# Nanobody substitutions against a Streptomyces CdiI domain protein

The target was a CdiI immunity protein domain-containing protein from Streptomyces. The site comprised helical residues L91, E98, Y101, G121, A122, Q125, S126 and T129, plus loop residues D97 and E116 to S119.

Target sequence: MPETAIGGWLTVLADHLKRSIEEGDVPEPSSPQTHWEWHARFPETAQLLGGWFSQDIVDEFPDHDAAVSDYATTTHPQLVARLVGELHELLALPCLDEGDYALAAAELGMEVGPPEPFSHGAWFQSVATALSST

Starting nanobody: QVQLVESGGGLVQAGGSLRLSCAASGFTISNAFAAWYRQAPGKEREWVAAIERDDSDIKYADSVKGRFTISRDNAKNTVYLQMNSLKPEDTAVYYCYVLSDKEYWGQGTQVTVSA

The two are predicted to dock like this:
Amino acid sequence: MPETAIGGWLTVLADHLKRSIEEGDVPEPSSPQTHWEWHARFPETAQLLGGWFSQDIVDEFPDHDAAVSDYATTTHPQLVARLVGELHELLALPCLDEGDYALAAAELGMEVGPPEPFSHGAWFQSVATALSST
Amino acid sequence: QVQLVESGGGLVQAGGSLRLSCAASGFTISNAFAAWYRQAPGKEREWVAAIERDDSDIKYADSVKGRFTISRDNAKNTVYLQMNSLKPEDTAVYYCYVLSDKEYWGQGTQVTVSA
């Protein structure tokens, strides 16, 4: 994974700590709150979701698995590994429910929802699982 | 070793009931997405019911809504599908699916509903 991806994580963590210290009485969020926080923490997830699951791209693939496969075969292995790590981190964020996963997906650029019966959270896990075995 | 074993299938008359069981070995199902699928002869496999990792959401295919119930028993490490008011079109091989560190499928159990 390029140092940019690692730098993105450190930047998001540092900004959260700095903001908490400076504001004092503002509740600390358990997950990203703003567009930039989501994209800073999950940049490769945004690349997958915005690049392969936008309305403009959906007609190029017969199903979700084909789109994920295309991402994996056309993306450097280090970035695919970064995506898997990001998905695991997203799923480990505390106090998120399936509605929160749907909002995160939309914020990260996903316009074509997951295939039935998968919710966004279950689908994120299925992608991470599938790409971990490669 | 992760293993899923379905049981409870069989022959039943229309209007009858069956309960399918899916027993997991090698991991705990309490934090795993689980689903039931079915495949009738000559047809594609289709999903029937799904239950989220924390039981927060349950989904049913329209064709079985109100008749089938998916549930989980963490103490027995087992997912169930209660099938009521069975119809001949419910005839299929039913497969259990669990998503954990990998995607796991059971071997399937036959359900046959006679008119």
């Amino acid at each position: 994974m390029p140092e940019t991806a690692i730098g993105g994580w450190l930047t998001v963590l540092a900004d959260h700590l700095k903001r908490s210290i400076e504001e004092g009485d503002v509740p600390e969020p358990s997950s990203p709150q703003t567009h930039w926080e989501w994209h800073a923490r999950f940049p490769e997830t945004a690349q997958l979701l915005g690049g392969w699951f936008s309305q403009d791209i959906v007609d190029e693939f017969p199903d979700h698995d084909a789109a994920v496969s295309d991402y994996a075969t056309t993306t450097h292995p280090q970035l695919v590994a970064r995506l898997v790590g990001e998905l695991h981190e997203l799923l480990a964020l505390p106090c998120l429910d399936e509605g929160d996963y749907a909002l995160a997906a939309a914020e990260l650029g996903m316009e074509v929802g997951p295939p039935e019966p998968f919710s966004h959270g279950a689908w994120f896990q299925s992608v991470a699982t599938a790409l971990s075995s490669t | 070793q992760v293993q899923l074993v379905e049981s409870g299938g069989g022959l039943v008359q229309a209007g009858g009931s069956l309960r399918l069981s899916c027993a997991a070995s090698g991991f705990t199902i309490s934090n795993a997405f689980a689903a039931w699928y079915r495949q009738a002869p000559g047809k594609e496999r289709e999903w029937v019911a799904a239950i989220e990792r924390d039981d927060s959401d349950i989904k049913y295919a329209d064709s079985v809504k109100g008749r089938f119930t998916i549930s989980r028993d963490n103490a027995k490490n087992t997912v169930y599908l209660q099938m009521n008011s069975l119809k001949p079109e419910d005839t299929a091989v039913y497969y259990c699916y669990v998503l954990s560190d990998k995607e796991y499928w059971g071997q399937g159990t036959q359900v046959t509903v006679s008119a």

Both chains are numbered sequentially, without an antibody numbering scheme. Every structure and change in binding here was computed, not measured. Each step modified the baseline, the best design up to that point.

## Step 1: E52D/R53G

E52D/R53G, in CDR2, ranked far lower than the start. Binder E52 had hydrogen-bonded to target S119 while lying near the like-charged E98, and binder R53 had hydrogen-bonded to target Y101. The variant could not be placed reliably. Aspartate kept the charge on a shorter arm, and glycine removed a bonding side chain, so either may have mattered.

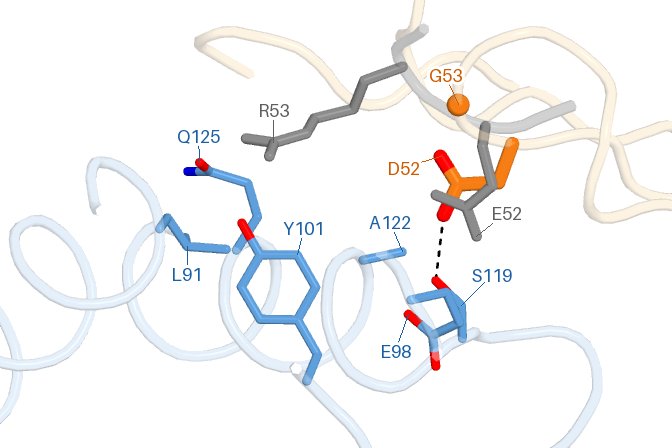
E52D/R53G near target E98, Y101 and S119, with old side chains gray, new ones orange and target residues blue. Dashes in these pictures mark polar contacts in a single prediction; the text goes by what most predictions agree on, which may be fewer bonds.

## Step 2: F33L/S100E

With F33L/S100E, computed binding went down sharply. Binder F33 in CDR1 had covered target P117, F118 and A122, while the backbone of S100 in CDR3 had bonded to target Q125. No dependable complex emerged. Leucine may have been a poor replacement for the flat ring, though the added acid could also have been responsible.

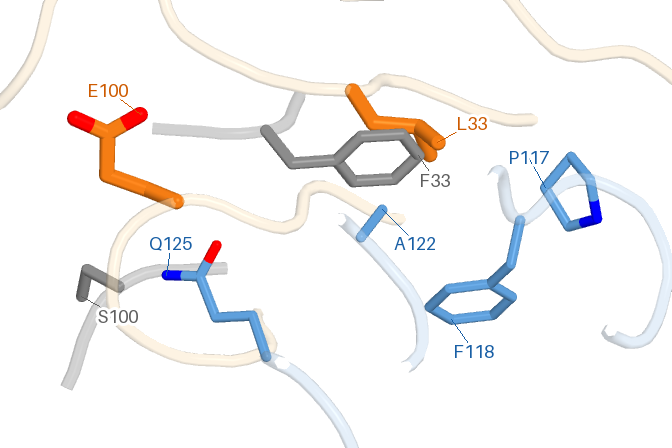
F33L/S100E with target P117, F118, A122 and Q125.

## Step 3: F33M/E52I

F33M/E52I was predicted to be harmful. Methionine still reached target P117 and F118 but missed A122. Isoleucine met target P117 in place of E98 and S119, and binder R53 lost its bond to target Y101. These losses apparently outweighed any relief from removing an acid beside E98.

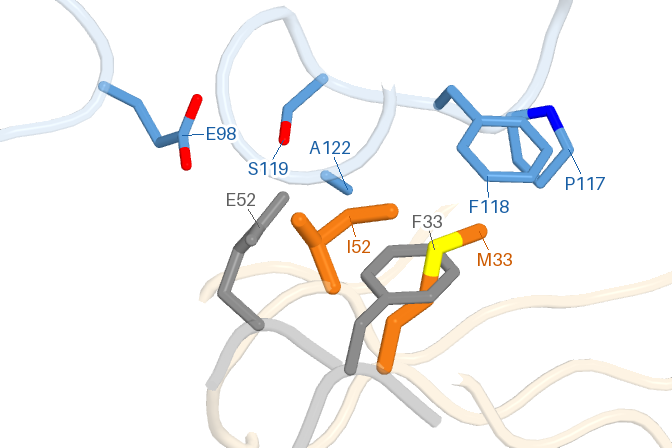
F33M/E52I with target E98, P117, F118, S119 and A122.

## Step 4: E52S/R53L/S100T

The modelled interface improved with E52S/R53L/S100T, which became the baseline. Serine touched target E98 without a competing charge, though the bond to S119 was gone. Leucine traded the bond to target Y101 for contact with G121 and A122, a small-residue helix surface suited to a nonpolar side chain. The T100 backbone bonded to target T129 as well as Q125.

Elsewhere, binder D54 and D57 met target D97 and E98 respectively, K59 bonded to the target F118 backbone, and binder Y97 lost its close contact with F118. No single substitution could be credited.

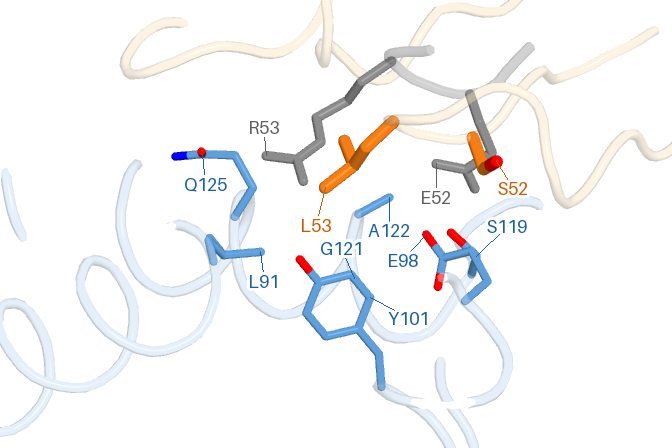
E52S/R53L with target E98, Y101, S119, G121 and A122.

## Step 5: A34V/K59R

A34V/K59R ranked higher and was carried forward. Position 34 in CDR1 made no persistent target contact either way. In CDR2, R59 kept lysine's bond to the target F118 backbone, added a salt bridge to E116 and lay against P117, while binder D57 left target E98. Arginine's broad charged group plausibly suited this acidic loop, although valine may have helped indirectly.

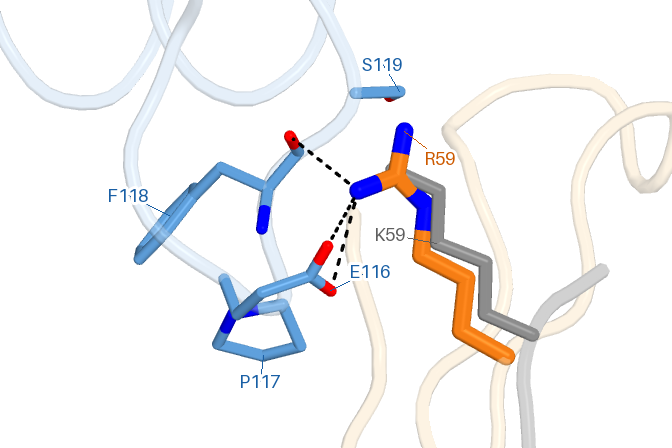
K59R beside target E116, P117, F118 and S119.

## Step 6: F33Y/A50T

F33Y/A50T was predicted to be very harmful. Binder F33 and A50 had both rested against target P117, and the variant's position was uncertain. Each substitution added bulk and a hydroxyl, which a snug nonpolar contact might not accommodate.

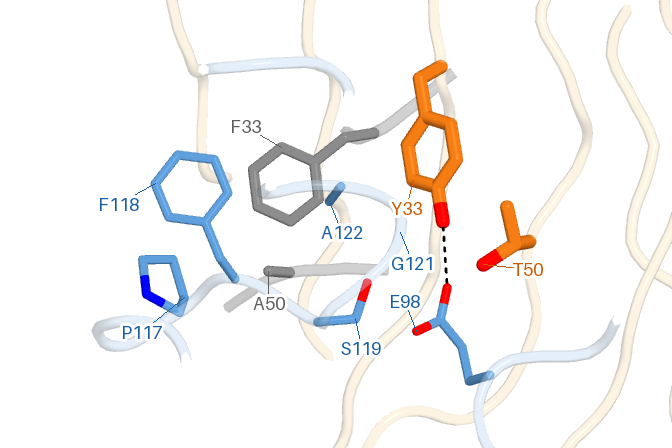
F33Y/A50T around target P117, F118 and A122.

## Step 7: F33G/D57E/R59K

The modelled interface deteriorated severely with F33G/D57E/R59K, and no trustworthy arrangement was found. Glycine removed the ring covering target P117, F118 and A122. Binder D57, which had touched target S119, was lengthened, and the arginine paired with target E116 was replaced. Earlier baselines had tolerated lysine, making the missing ring the stronger suspect.

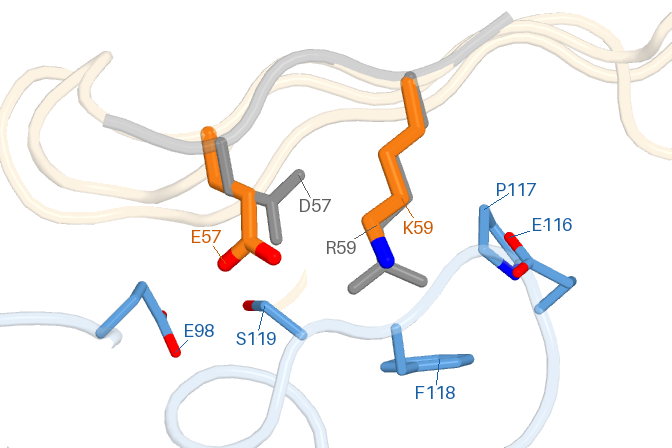
D57E/R59K laid onto the baseline pose, with target E98, E116, F118 and S119.

## Step 8: S52T/D101S

S52T/D101S ranked much lower. Threonine kept contact with target E98 and added S119, while binder position 101 in CDR3 only grazed target Q125 and T129, before and after. Binder R59 gained contact with S119 as D57 lost it, and D54 was no longer near the like-charged target E98. These modest shifts did not explain so large a drop.

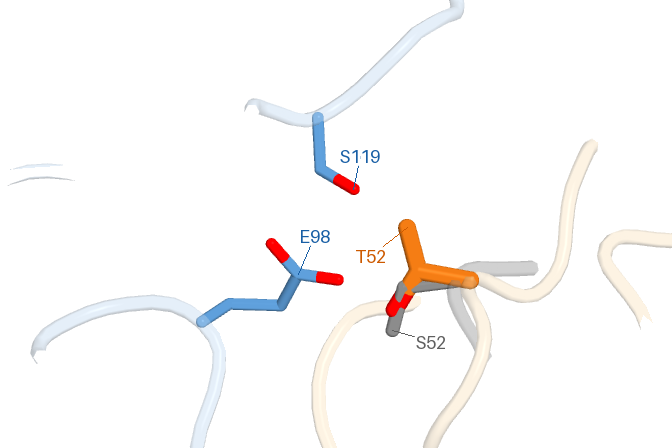
S52T beside target E98 and S119.

## Step 9: F33N/D101Q

Computed binding fell steeply with F33N/D101Q, which had no reliable placement. Binder D101 had been peripheral, whereas F33 had covered target P117, F118 and A122. A small polar amide seemed poorly matched to that nonpolar patch, though its effect was not isolated.

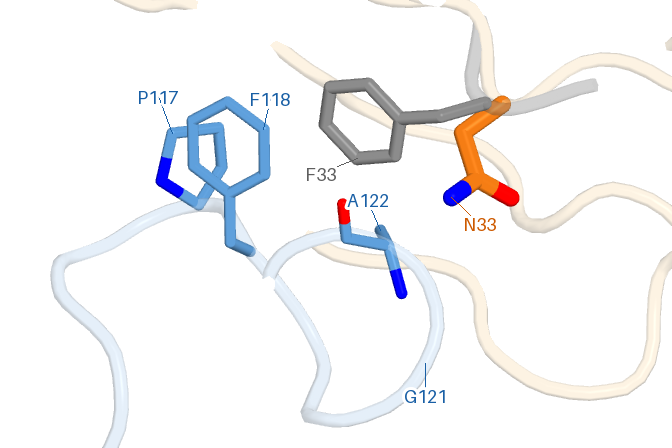
F33N laid onto the baseline pose, with target P117, F118 and A122.

## Step 10: T100A/K102N

T100A/K102N, both in CDR3, ranked lower. The A100 backbone still bonded to target Q125 but no longer to T129, while binder position 102 stayed in marginal contact with T129. Threonine's branched side chain may have helped orient the loop backbone toward the helix.

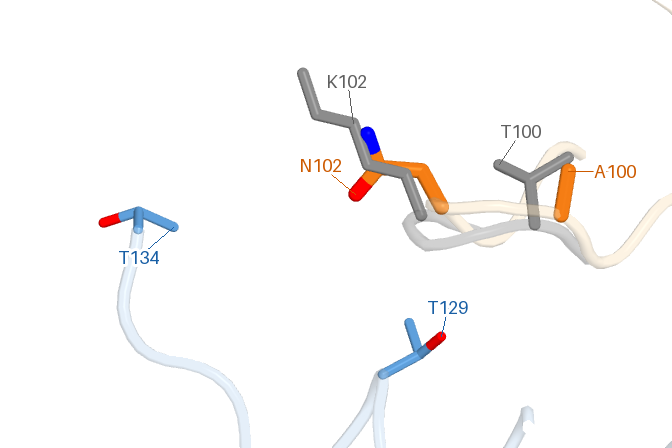
T100A/K102N near target T129 and T134.

## Step 11: S52R/D54V/R59K

For S52R/D54V/R59K, computed binding went far down, with no credible complex. Binder S52 had touched target E98, D54 had lain near that same acid, and R59 had paired with target E116. The charge changes near E98 looked favorable on paper, but arginine may have been too large at 52, and replacing R59 may have added to the cost.

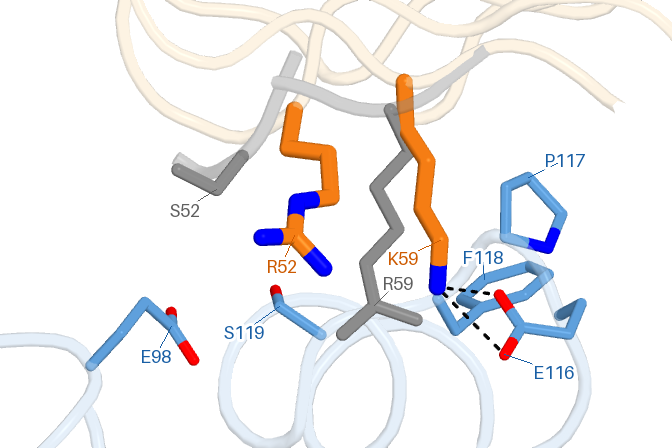
S52R/R59K with target E98, E116, F118 and S119.

## Step 12: L53R/T100S

L53R/T100S made the modelled interface much worse, leaving the binder's placement unresolved. L53 had covered target G121 and A122, and the T100 backbone had bonded to target Q125 and T129. Both substitutions restored starting residues, suggesting that their suitability depended on the changes since made around them.

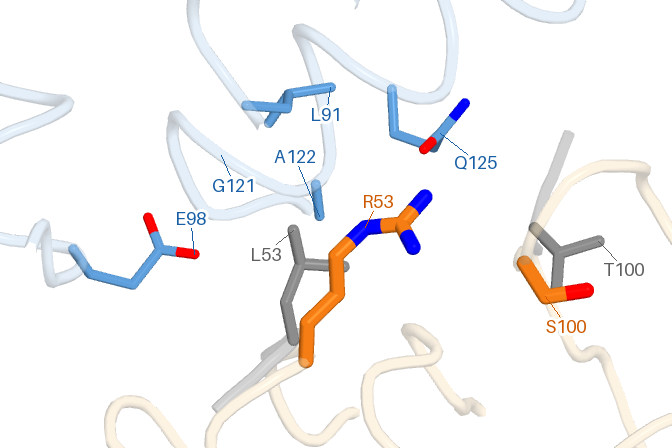
L53R/T100S laid onto the baseline pose, with target G121, A122 and Q125.

## Step 13: Y97G/K102A

Y97G/K102A was predicted to be strongly harmful and gave no dependable pose. Binder Y97 and K102 had only brushed target F118 and T129 respectively, so direct contacts hardly explained it. Replacing tyrosine with glycine may have loosened the base of CDR3.

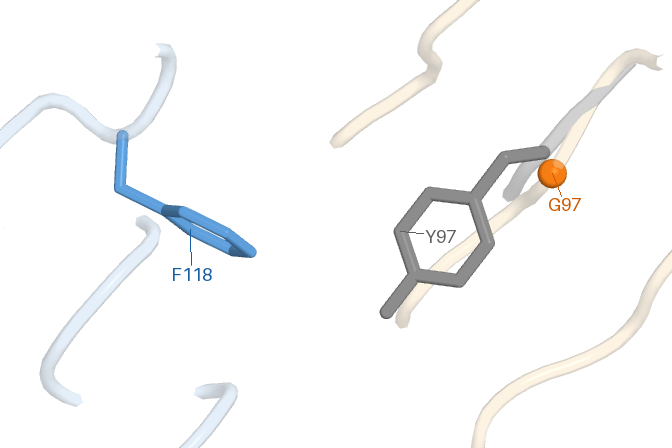
Y97G laid onto the baseline pose, beside target F118.

## Step 14: S30D/N31D

With S30D/N31D, computed binding went up, and the variant became the baseline. Neither CDR1 position held a lasting target contact before or after. Elsewhere, binder S52 gained a hydrogen bond to target E98, D57 shifted its packing from S119 to E98, and R59 met S119. The benefit was presumably indirect, perhaps through loop shape.

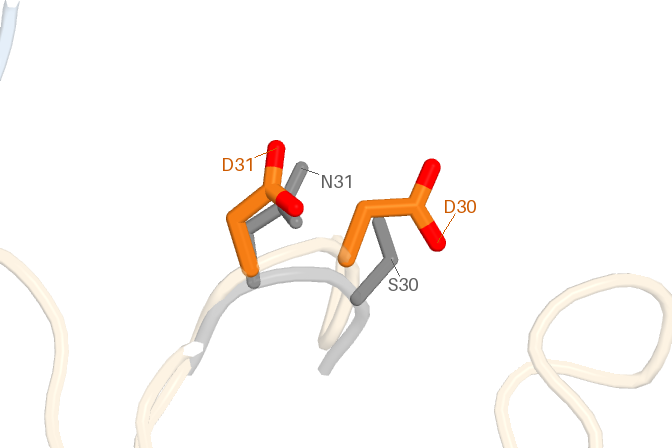
S30D/N31D, with no target residue close enough to be drawn.

## Step 15: S52D/T100S

S52D/T100S ranked far lower. Aspartate bonded to target S119 but replaced serine's hydrogen bond to E98 with a like-charge encounter. Binder L53 lost target G121 and D57 lost E98, although Y97 regained F118. S100 kept the backbone bonds to target Q125 and T129, so repulsion at 52 seemed the likelier cause.

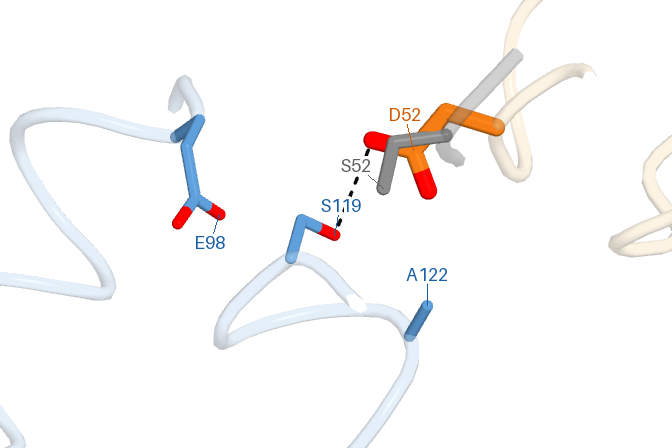
S52D with target E98, S119 and A122.

## The best design and the target's preferences

The step 14 design was the best overall. It carried S30D/N31D/A34V/E52S/R53L/K59R/S100T, ranked far higher than the start and had a confidently predicted interface.

Final nanobody: QVQLVESGGGLVQAGGSLRLSCAASGFTIDDAFVAWYRQAPGKEREWVAAISLDDSDIRYADSVKGRFTISRDNAKNTVYLQMNSLKPEDTAVYYCYVLTDKEYWGQGTQVTVSA

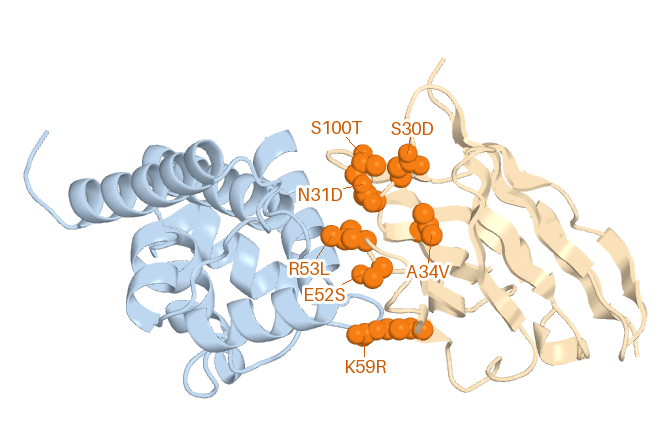
The whole final complex, with the target pale blue, the binder pale orange and side chains differing from the start as orange spheres.

The predictions favor a nonpolar core: binder F33 over target P117, F118 and A122, with framework W47 and a small A50 against P117. Along the target helix, they favor L53 against G121 and A122, L99 against Q125, S126 and T129, and threonine at 100 with its backbone bonded to Q125 and T129.

The target's acids appear to want different partners: a small, neutral hydrogen-bond donor at binder position 52 for E98, and arginine at 59 for E116. In the final model, binder R59 and D57 also bonded to target S119. Aspartates at 30 and 31 were favored together despite lying outside the interface.

The predictions argue against replacing F33, putting charge or extra bulk at 52, reverting L53, T100 or R59, and stripping binder Y97 to glycine. Because substitutions always came in groups, each preference for an individual position remains an inference.